# Fitting a minibinder to mycobacterial phosphofructokinase

The surface this binder covers on Mycobacterium phosphofructokinase combines helices rich in alanine and valine with loops that expose backbone groups for hydrogen bonding. The binder is a 94-residue miniprotein that meets it mainly through its fourth helix. All structures and effects here come from comparing computed models, and none is measured.

Target: MFLLKASVRELRECVGSELLTEPEQLAAAHELIDRGRAEVVVVSLGSQGALLATRHASHRFSSIPMTAVSGVGAGDAMVAAITVGLSRGWSLIKSVRLGNAAGAAMLLTPGTAACNRDDVERFFELAAEPTEVGQDQYVWHPIVNPEASP

Starting binder: SFFSSLSFSFLFKQMKSLFPGLSEEKIKELLSKLKENAKKNKGDYSIDSETVEEIYKKYIGKKDEKKIKSLRAMLDVYFLYLDDDDSDSDSDSD

In silico complex, binder last:
């Protein structure tokens, strides 16, 4: 499986558009999938959580309640955690849940201090269930045939 | 091993993304050095920040706090899920 993780800035650079809104960000992620650039796209939103785009669906992972200290390294922690989950045979949803938790734990981490295992496990338990994004909230198309708008 | 074969392949790819100017040989040396310096404590592997910074300076160059934190973030997550390998190659006991 080819997974691409991108911040909103990195996604913007990839597609050459402003991507100011979540519908635009999801549409860009799905376009990358449609063009064969990735099979799965995770858009990191910093303290606001993450978006997951697959061939047939989109999901929103909400922010985890916490007071961020730093944003540096959160995306790298997220990628590592998703990778670990997938290598253990976890579902994509569960793996991205771990990624969101690891990213949040890294946001609490000042300077170059170590990421705390207890924080990752706690945030994994605290995270809300991800929300599937319906077509009537965003305009996007499957690779083969776009579904009719509801 | 330090990581499973699958996790090591992804770790290597993540390292290439973070340090695109390093050759594959240098990335492998860097990862090997980090593994050598990982310490087991109550079943958990970790590497202290001072050691990470020393290895970074030796293999990469000028200290870049953001890149060091990125490297740290990657390693900390991988260490959380490192299998407990009681075969301690740097120990004079056990």

Substitutions are always in the binder. Each variant is compared with the working design, the best so far.

## Arginine in place of Lys69, glutamate in place of Asp85

What happens when two charged residues lengthen but keep their charges?

Prediction: Affinity increases in the model, and this becomes the working design. Lys69, in the fourth helix, hydrogen-bonds to the backbone of target Thr109 and Gly111. Arginine keeps those bonds and adds the backbone of target Ser70, Val72 and Met106. Its branched tip may help, though the substitutions are not tested separately. Loop position 85 makes no lasting contact either way.

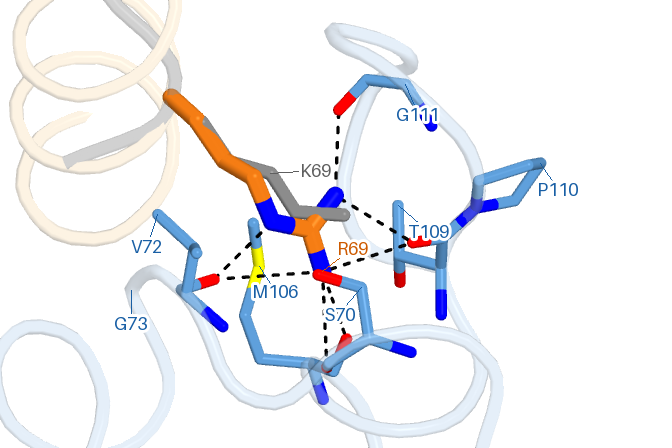
Arginine (orange) in place of Lys69 (gray), with target residues in blue, including Val72, Met106 and Gly111. In every panel, a dashed line is a polar contact in that particular model; only those that persist from model to model count as bonds in the text.

## Asparagine in place of Ile68

How does a polar side chain fare one position earlier?

Prediction: The substitution is computed to be unfavorable. Ile68 rests against target Thr112, whereas asparagine finds no stable partner, and binder Ser49 loses its bond to that threonine's backbone. Nonpolar contact probably helps seat this target loop.

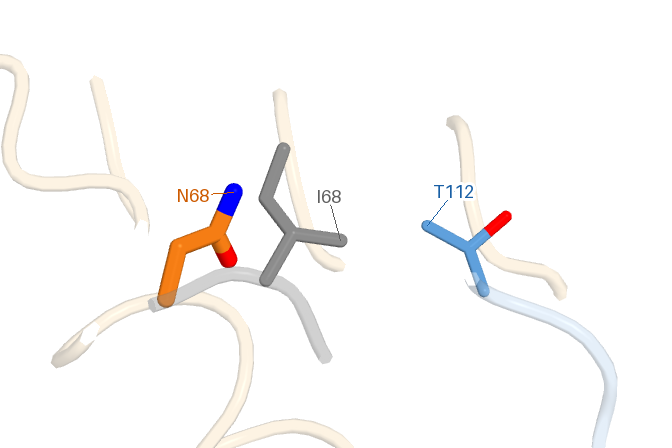
Asparagine in place of Ile68, beside target Thr112.

## Lysine in place of Phe2, tyrosine in place of Glu65, asparagine in place of Arg69, isoleucine in place of Asp76

What follows from changing the binder's N-terminal loop and fourth helix together?

Prediction: The variant is predicted to destabilize the complex greatly, leaving no reliable binding arrangement. Phe2 and Glu65 only graze the target, while Arg69 and Asp76 bond to its backbone. Replacing the latter pair may matter more, but no single cause can be assigned.

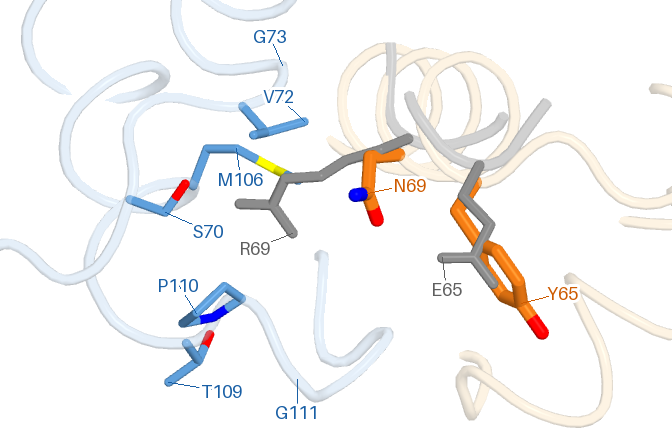
Asparagine in place of Arg69 and tyrosine in place of Glu65, near target Val72, Met106 and Gly111.

## Glutamine in place of Phe2, isoleucine in place of Val77, methionine in place of Leu80, tyrosine in place of Asp94

What does reshaping the fourth helix's nonpolar face, along with both chain ends, do?

Prediction: Predicted affinity increases, and all four substitutions carry forward. Ile77 keeps valine's contacts with target Ala77, Ala80 and Ala81 and also reaches Ala102. Met80 retains target Arg117 and adds Cys115 and Val120. Elsewhere, binder Tyr81 gains a hydrogen bond to target Glu121, and the new terminal residues make no persistent contact. Fuller packing plausibly contributes, but the credit belongs to the set.

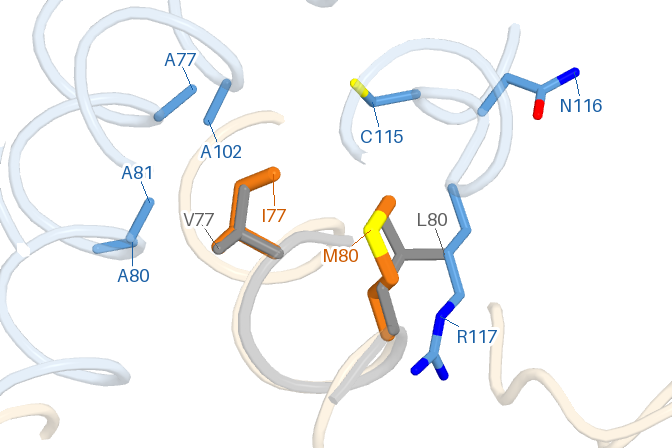
Isoleucine in place of Val77 and methionine in place of Leu80, with target Ala77, Ala102, Cys115 and Arg117.

## Lysine in place of Asp44, proline in place of Asp76

What if two interface aspartates give up their negative charge?

Prediction: Modelled affinity decreases. Asp44, on a binder strand, forms a salt bridge with target Arg117; lysine instead contacts target Ala114 and Asn116. Proline loses Asp76's bond to the backbone of target Cys115 and may strain the helix. The binder also shifts position.

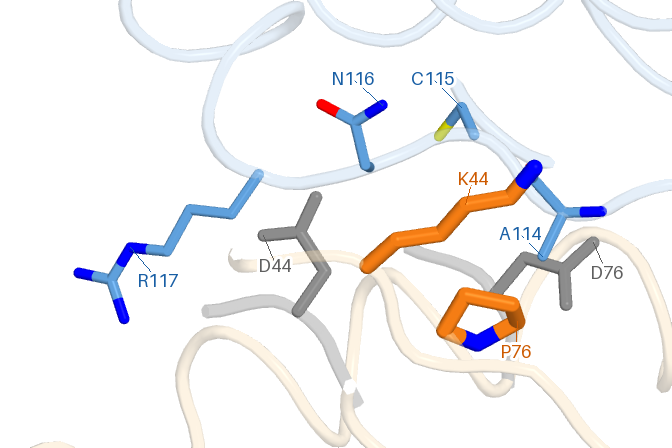
Lysine in place of Asp44 and proline in place of Asp76, near target Cys115 and Arg117, with the old binder laid onto the new pose.

## Tyrosine in place of Phe10, aspartate in place of Arg72, methionine in place of Ala73, glutamate in place of Ile77

How does the interface respond to new bulk and charge on the first and fourth helices?

Prediction: The combination is computed to be highly unfavorable, and the binder cannot be placed with confidence. Ala73 sits against target Gly73 and Met106, where methionine may not fit. Glutamate would put a charge among the target alanines around Ile77. These remain guesses, since the residues touching target Thr83 and Ala114 change too.

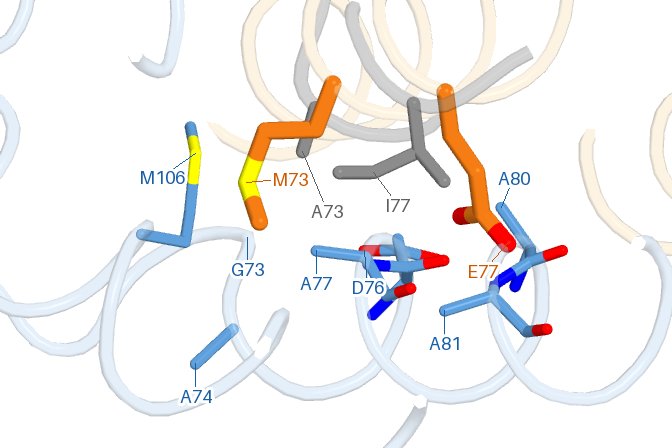
Glutamate in place of Ile77 and methionine in place of Ala73, laid onto the earlier pose near target Gly73, Ala77 and Ala80.

## Tyrosine in place of Ser49, tryptophan in place of Tyr78

What do larger side chains bring to the third and fourth helices?

Prediction: They are predicted to destabilize the complex. Tyr49 touches target Thr112 but lacks serine's bond to its backbone, and Trp78 meets the same target Ala80 and Val84 as before. Binder Asp44 also loses its salt bridge. The bulk seems to cost more than it returns.

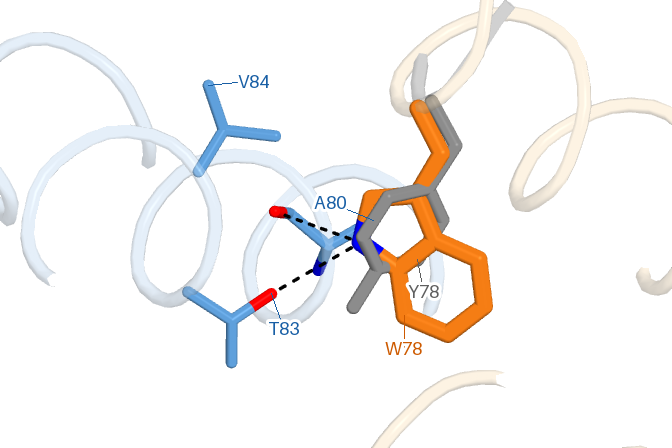
Tryptophan in place of Tyr78, beside target Ala80, Thr83 and Val84.

## Serine in place of Arg69, tryptophan in place of Asp92

What happens when a long interface residue shrinks and a tail residue grows?

Prediction: Predicted affinity is essentially unchanged, and the working design stays. Serine gives up arginine's backbone bonds and only brushes target Val72, while Trp92 grazes target Arg88. The contacts do not explain the tie, which suggests arginine's bonds are not indispensable.

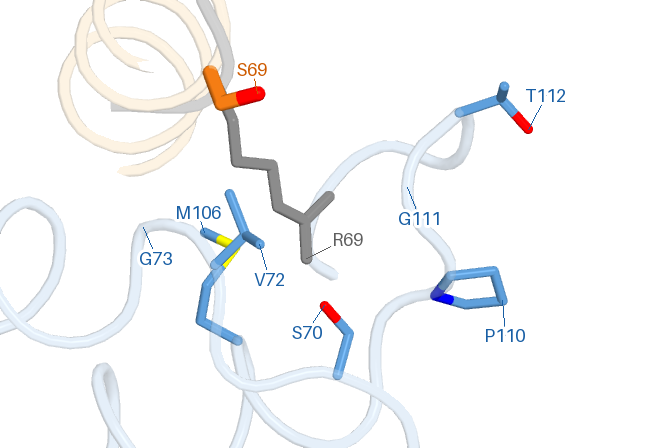
Serine in place of Arg69, near target Val72, Met106 and Gly111.

## Alanine in place of Ser7, glutamine in place of Met74, asparagine in place of Asp76, leucine in place of Tyr81

How do these polarity changes in the first and fourth helices add up?

Prediction: The net effect is computed to be unfavorable. Ala7 gains contact with target Thr83 and Val84, and Gln74 bonds to target Asp76. However, Asn76 loses the bond to target Cys115 and Leu81 the bond to target Glu121. The binder shifts, further obscuring individual effects.

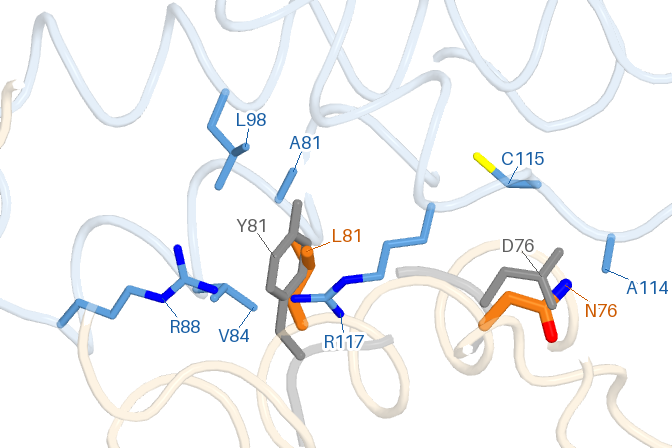
Leucine in place of Tyr81 and asparagine in place of Asp76, with target Val84, Leu98 and Cys115.

## Leucine in place of Tyr81

What does this substitution do alone?

Prediction: Computed affinity decreases. Leucine still touches target Val84 and Leu98 but loses contact with Arg117 and the bond to Glu121. Tyrosine probably suits this spot because its ring covers nonpolar surface while its hydroxyl reaches a charged partner.

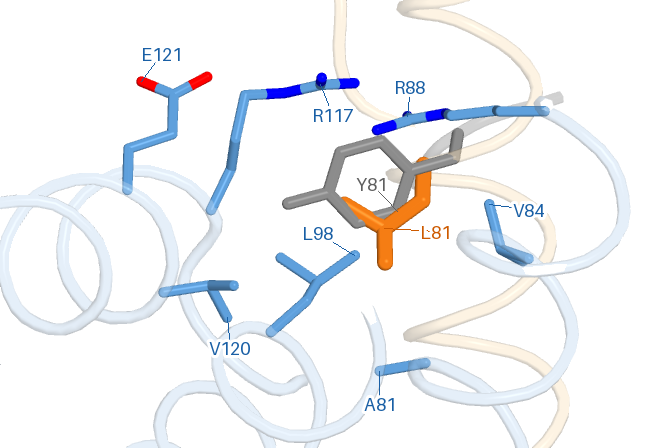
Leucine in place of Tyr81, among target Val84, Leu98, Arg117 and Glu121.

## Phenylalanine in place of Lys66, tyrosine in place of Asp76, tryptophan in place of Asp88, isoleucine in place of Tyr94

What comes of more hydrophobic residues in the fourth helix and tail?

Prediction: This set is predicted to destabilize the complex. Tyr76 trades the backbone bond with target Cys115 for one with Thr112, and binder Ser49 loses its own bond there. The other new residues find no lasting partner, so they may simply expose nonpolar surface.

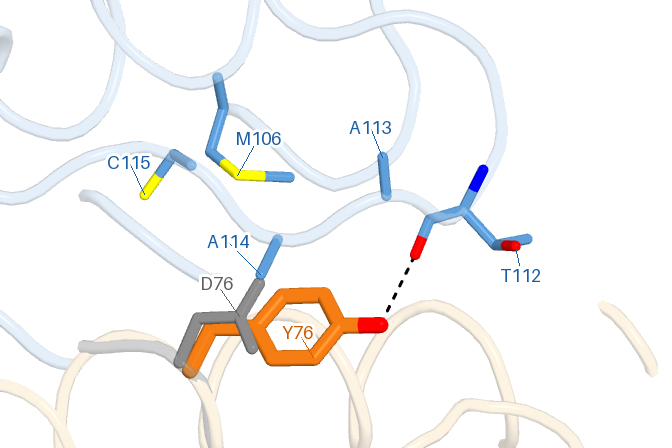
Tyrosine in place of Asp76, beside target Thr112, Ala114 and Cys115.

## Valine in place of Leu71

What is the effect of shortening a fourth-helix residue with no regular target contact?

Prediction: The substitution is computed to be favorable and joins the working design. Valine makes no regular contact either, but binder Arg69 regains a bond to target Ser70's backbone and binder Met74 settles against target Asp76. The effect is presumably indirect, perhaps through how the helix sits.

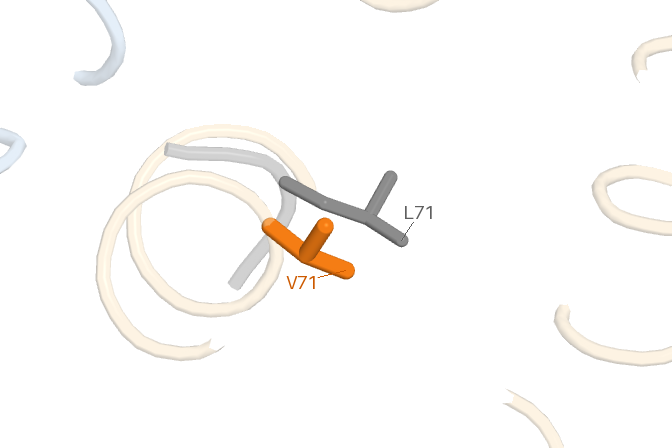
Valine in place of Leu71, with no target residue close enough to draw.

## Phenylalanine in place of Arg72, valine in place of Ile77

What if the fourth helix gains a ring and loses a carbon nearby?

Prediction: Predicted affinity decreases sharply. Arg72 touches target Ala114, and phenylalanine adds Thr112 and Ala113, but Val77 no longer reaches target Ala102. Binder Gln14 also loses its backbone bond to target Asp76, and binder Asp44 its salt bridge.

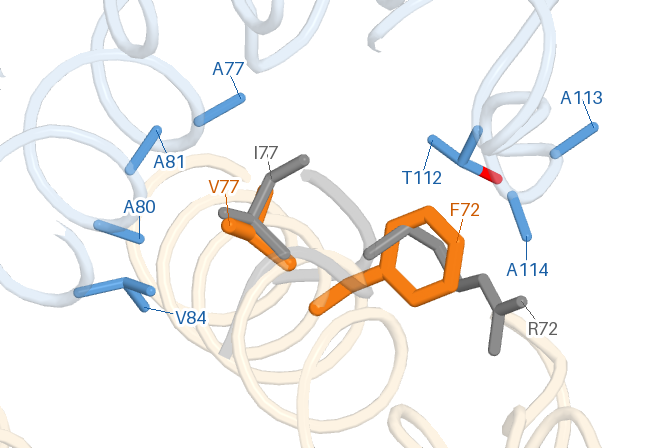
Valine in place of Ile77 and phenylalanine in place of Arg72, with target Ala77, Ala80 and Ala114.

## Phenylalanine in place of Arg72

How does the ring fare with Ile77 retained?

Prediction: Alone, it is predicted to destabilize the complex severely. The ring touches target Ala113 and Ala114, while binder Arg69 loses backbone bonds to target Ser70 and Val72. A flexible, charged side chain may suit this loop better, although the contacts hardly explain so large a loss.

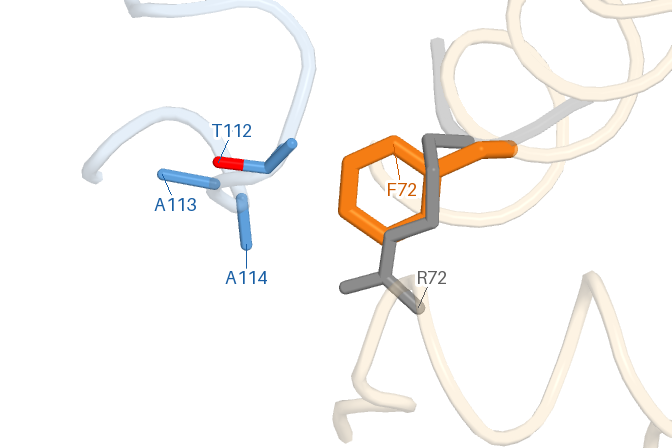
Phenylalanine in place of Arg72, beside target Thr112, Ala113 and Ala114.

## Tyrosine in place of Ser70, Met74 and Asp90, glutamate in place of Met80

What do added rings and a relocated negative charge do?

Prediction: Modelled affinity decreases steeply, with no trustworthy arrangement of the complex. Binder Ser70 and Met74 both meet target Asp76, where tyrosines may be too large. Glutamate would also replace Met80's nonpolar contact with target Val120, while position 90 starts without a lasting partner. The individual effects remain unresolved.

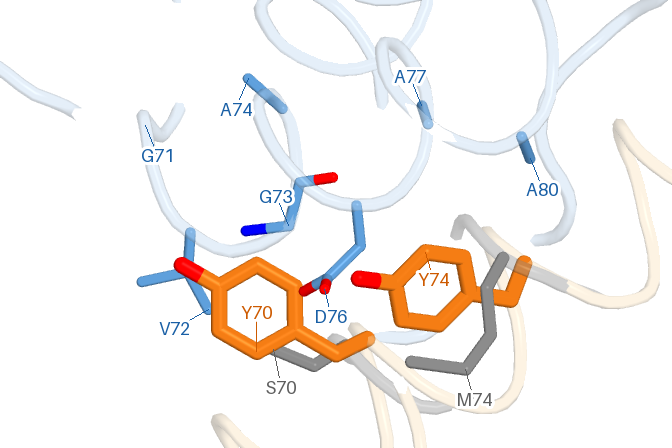
Tyrosine in place of Ser70 and Met74, laid onto the earlier pose near target Gly73, Asp76 and Ala80.

## What this target wants from a binder

The best design is the variant with valine in place of Leu71. It also carries Gln2, Arg69, Ile77, Met80, Glu85 and Tyr94, and its predicted affinity is far above the starting binder's.

Final binder: SQFSSLSFSFLFKQMKSLFPGLSEEKIKELLSKLKENAKKNKGDYSIDSETVEEIYKKYIGKKDEKKIRSVRAMLDIYFMYLDDEDSDSDSDSY

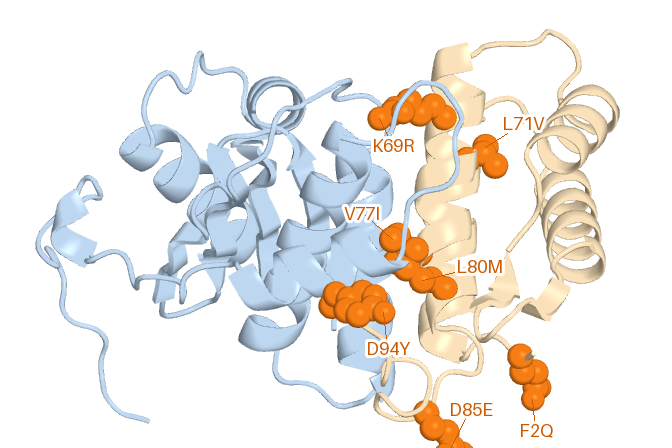
The final complex, with the target pale blue, the binder pale orange and side chains that differ from the start as orange spheres.

The predictions favor a fourth helix with small Ala73, nonpolar Ile77 against the target's alanines, and Met80 beside target Val120. Single substitutions give the clearest preferences: isoleucine over asparagine at binder position 68, valine over leucine at 71, arginine over phenylalanine at 72, and tyrosine over leucine at 81.

They also favor keeping binder Asp44 paired with target Arg117, binder Asp76 with the backbone of target Cys115, and binder Ser70 with target Asp76, though these change only in combinations. Arg69 bonds extensively to the target's loops but appears replaceable. The models argue against a phenylalanine ring at binder position 72 and, less certainly, against charge on the nonpolar face or bulk that displaces hydrogen bonds.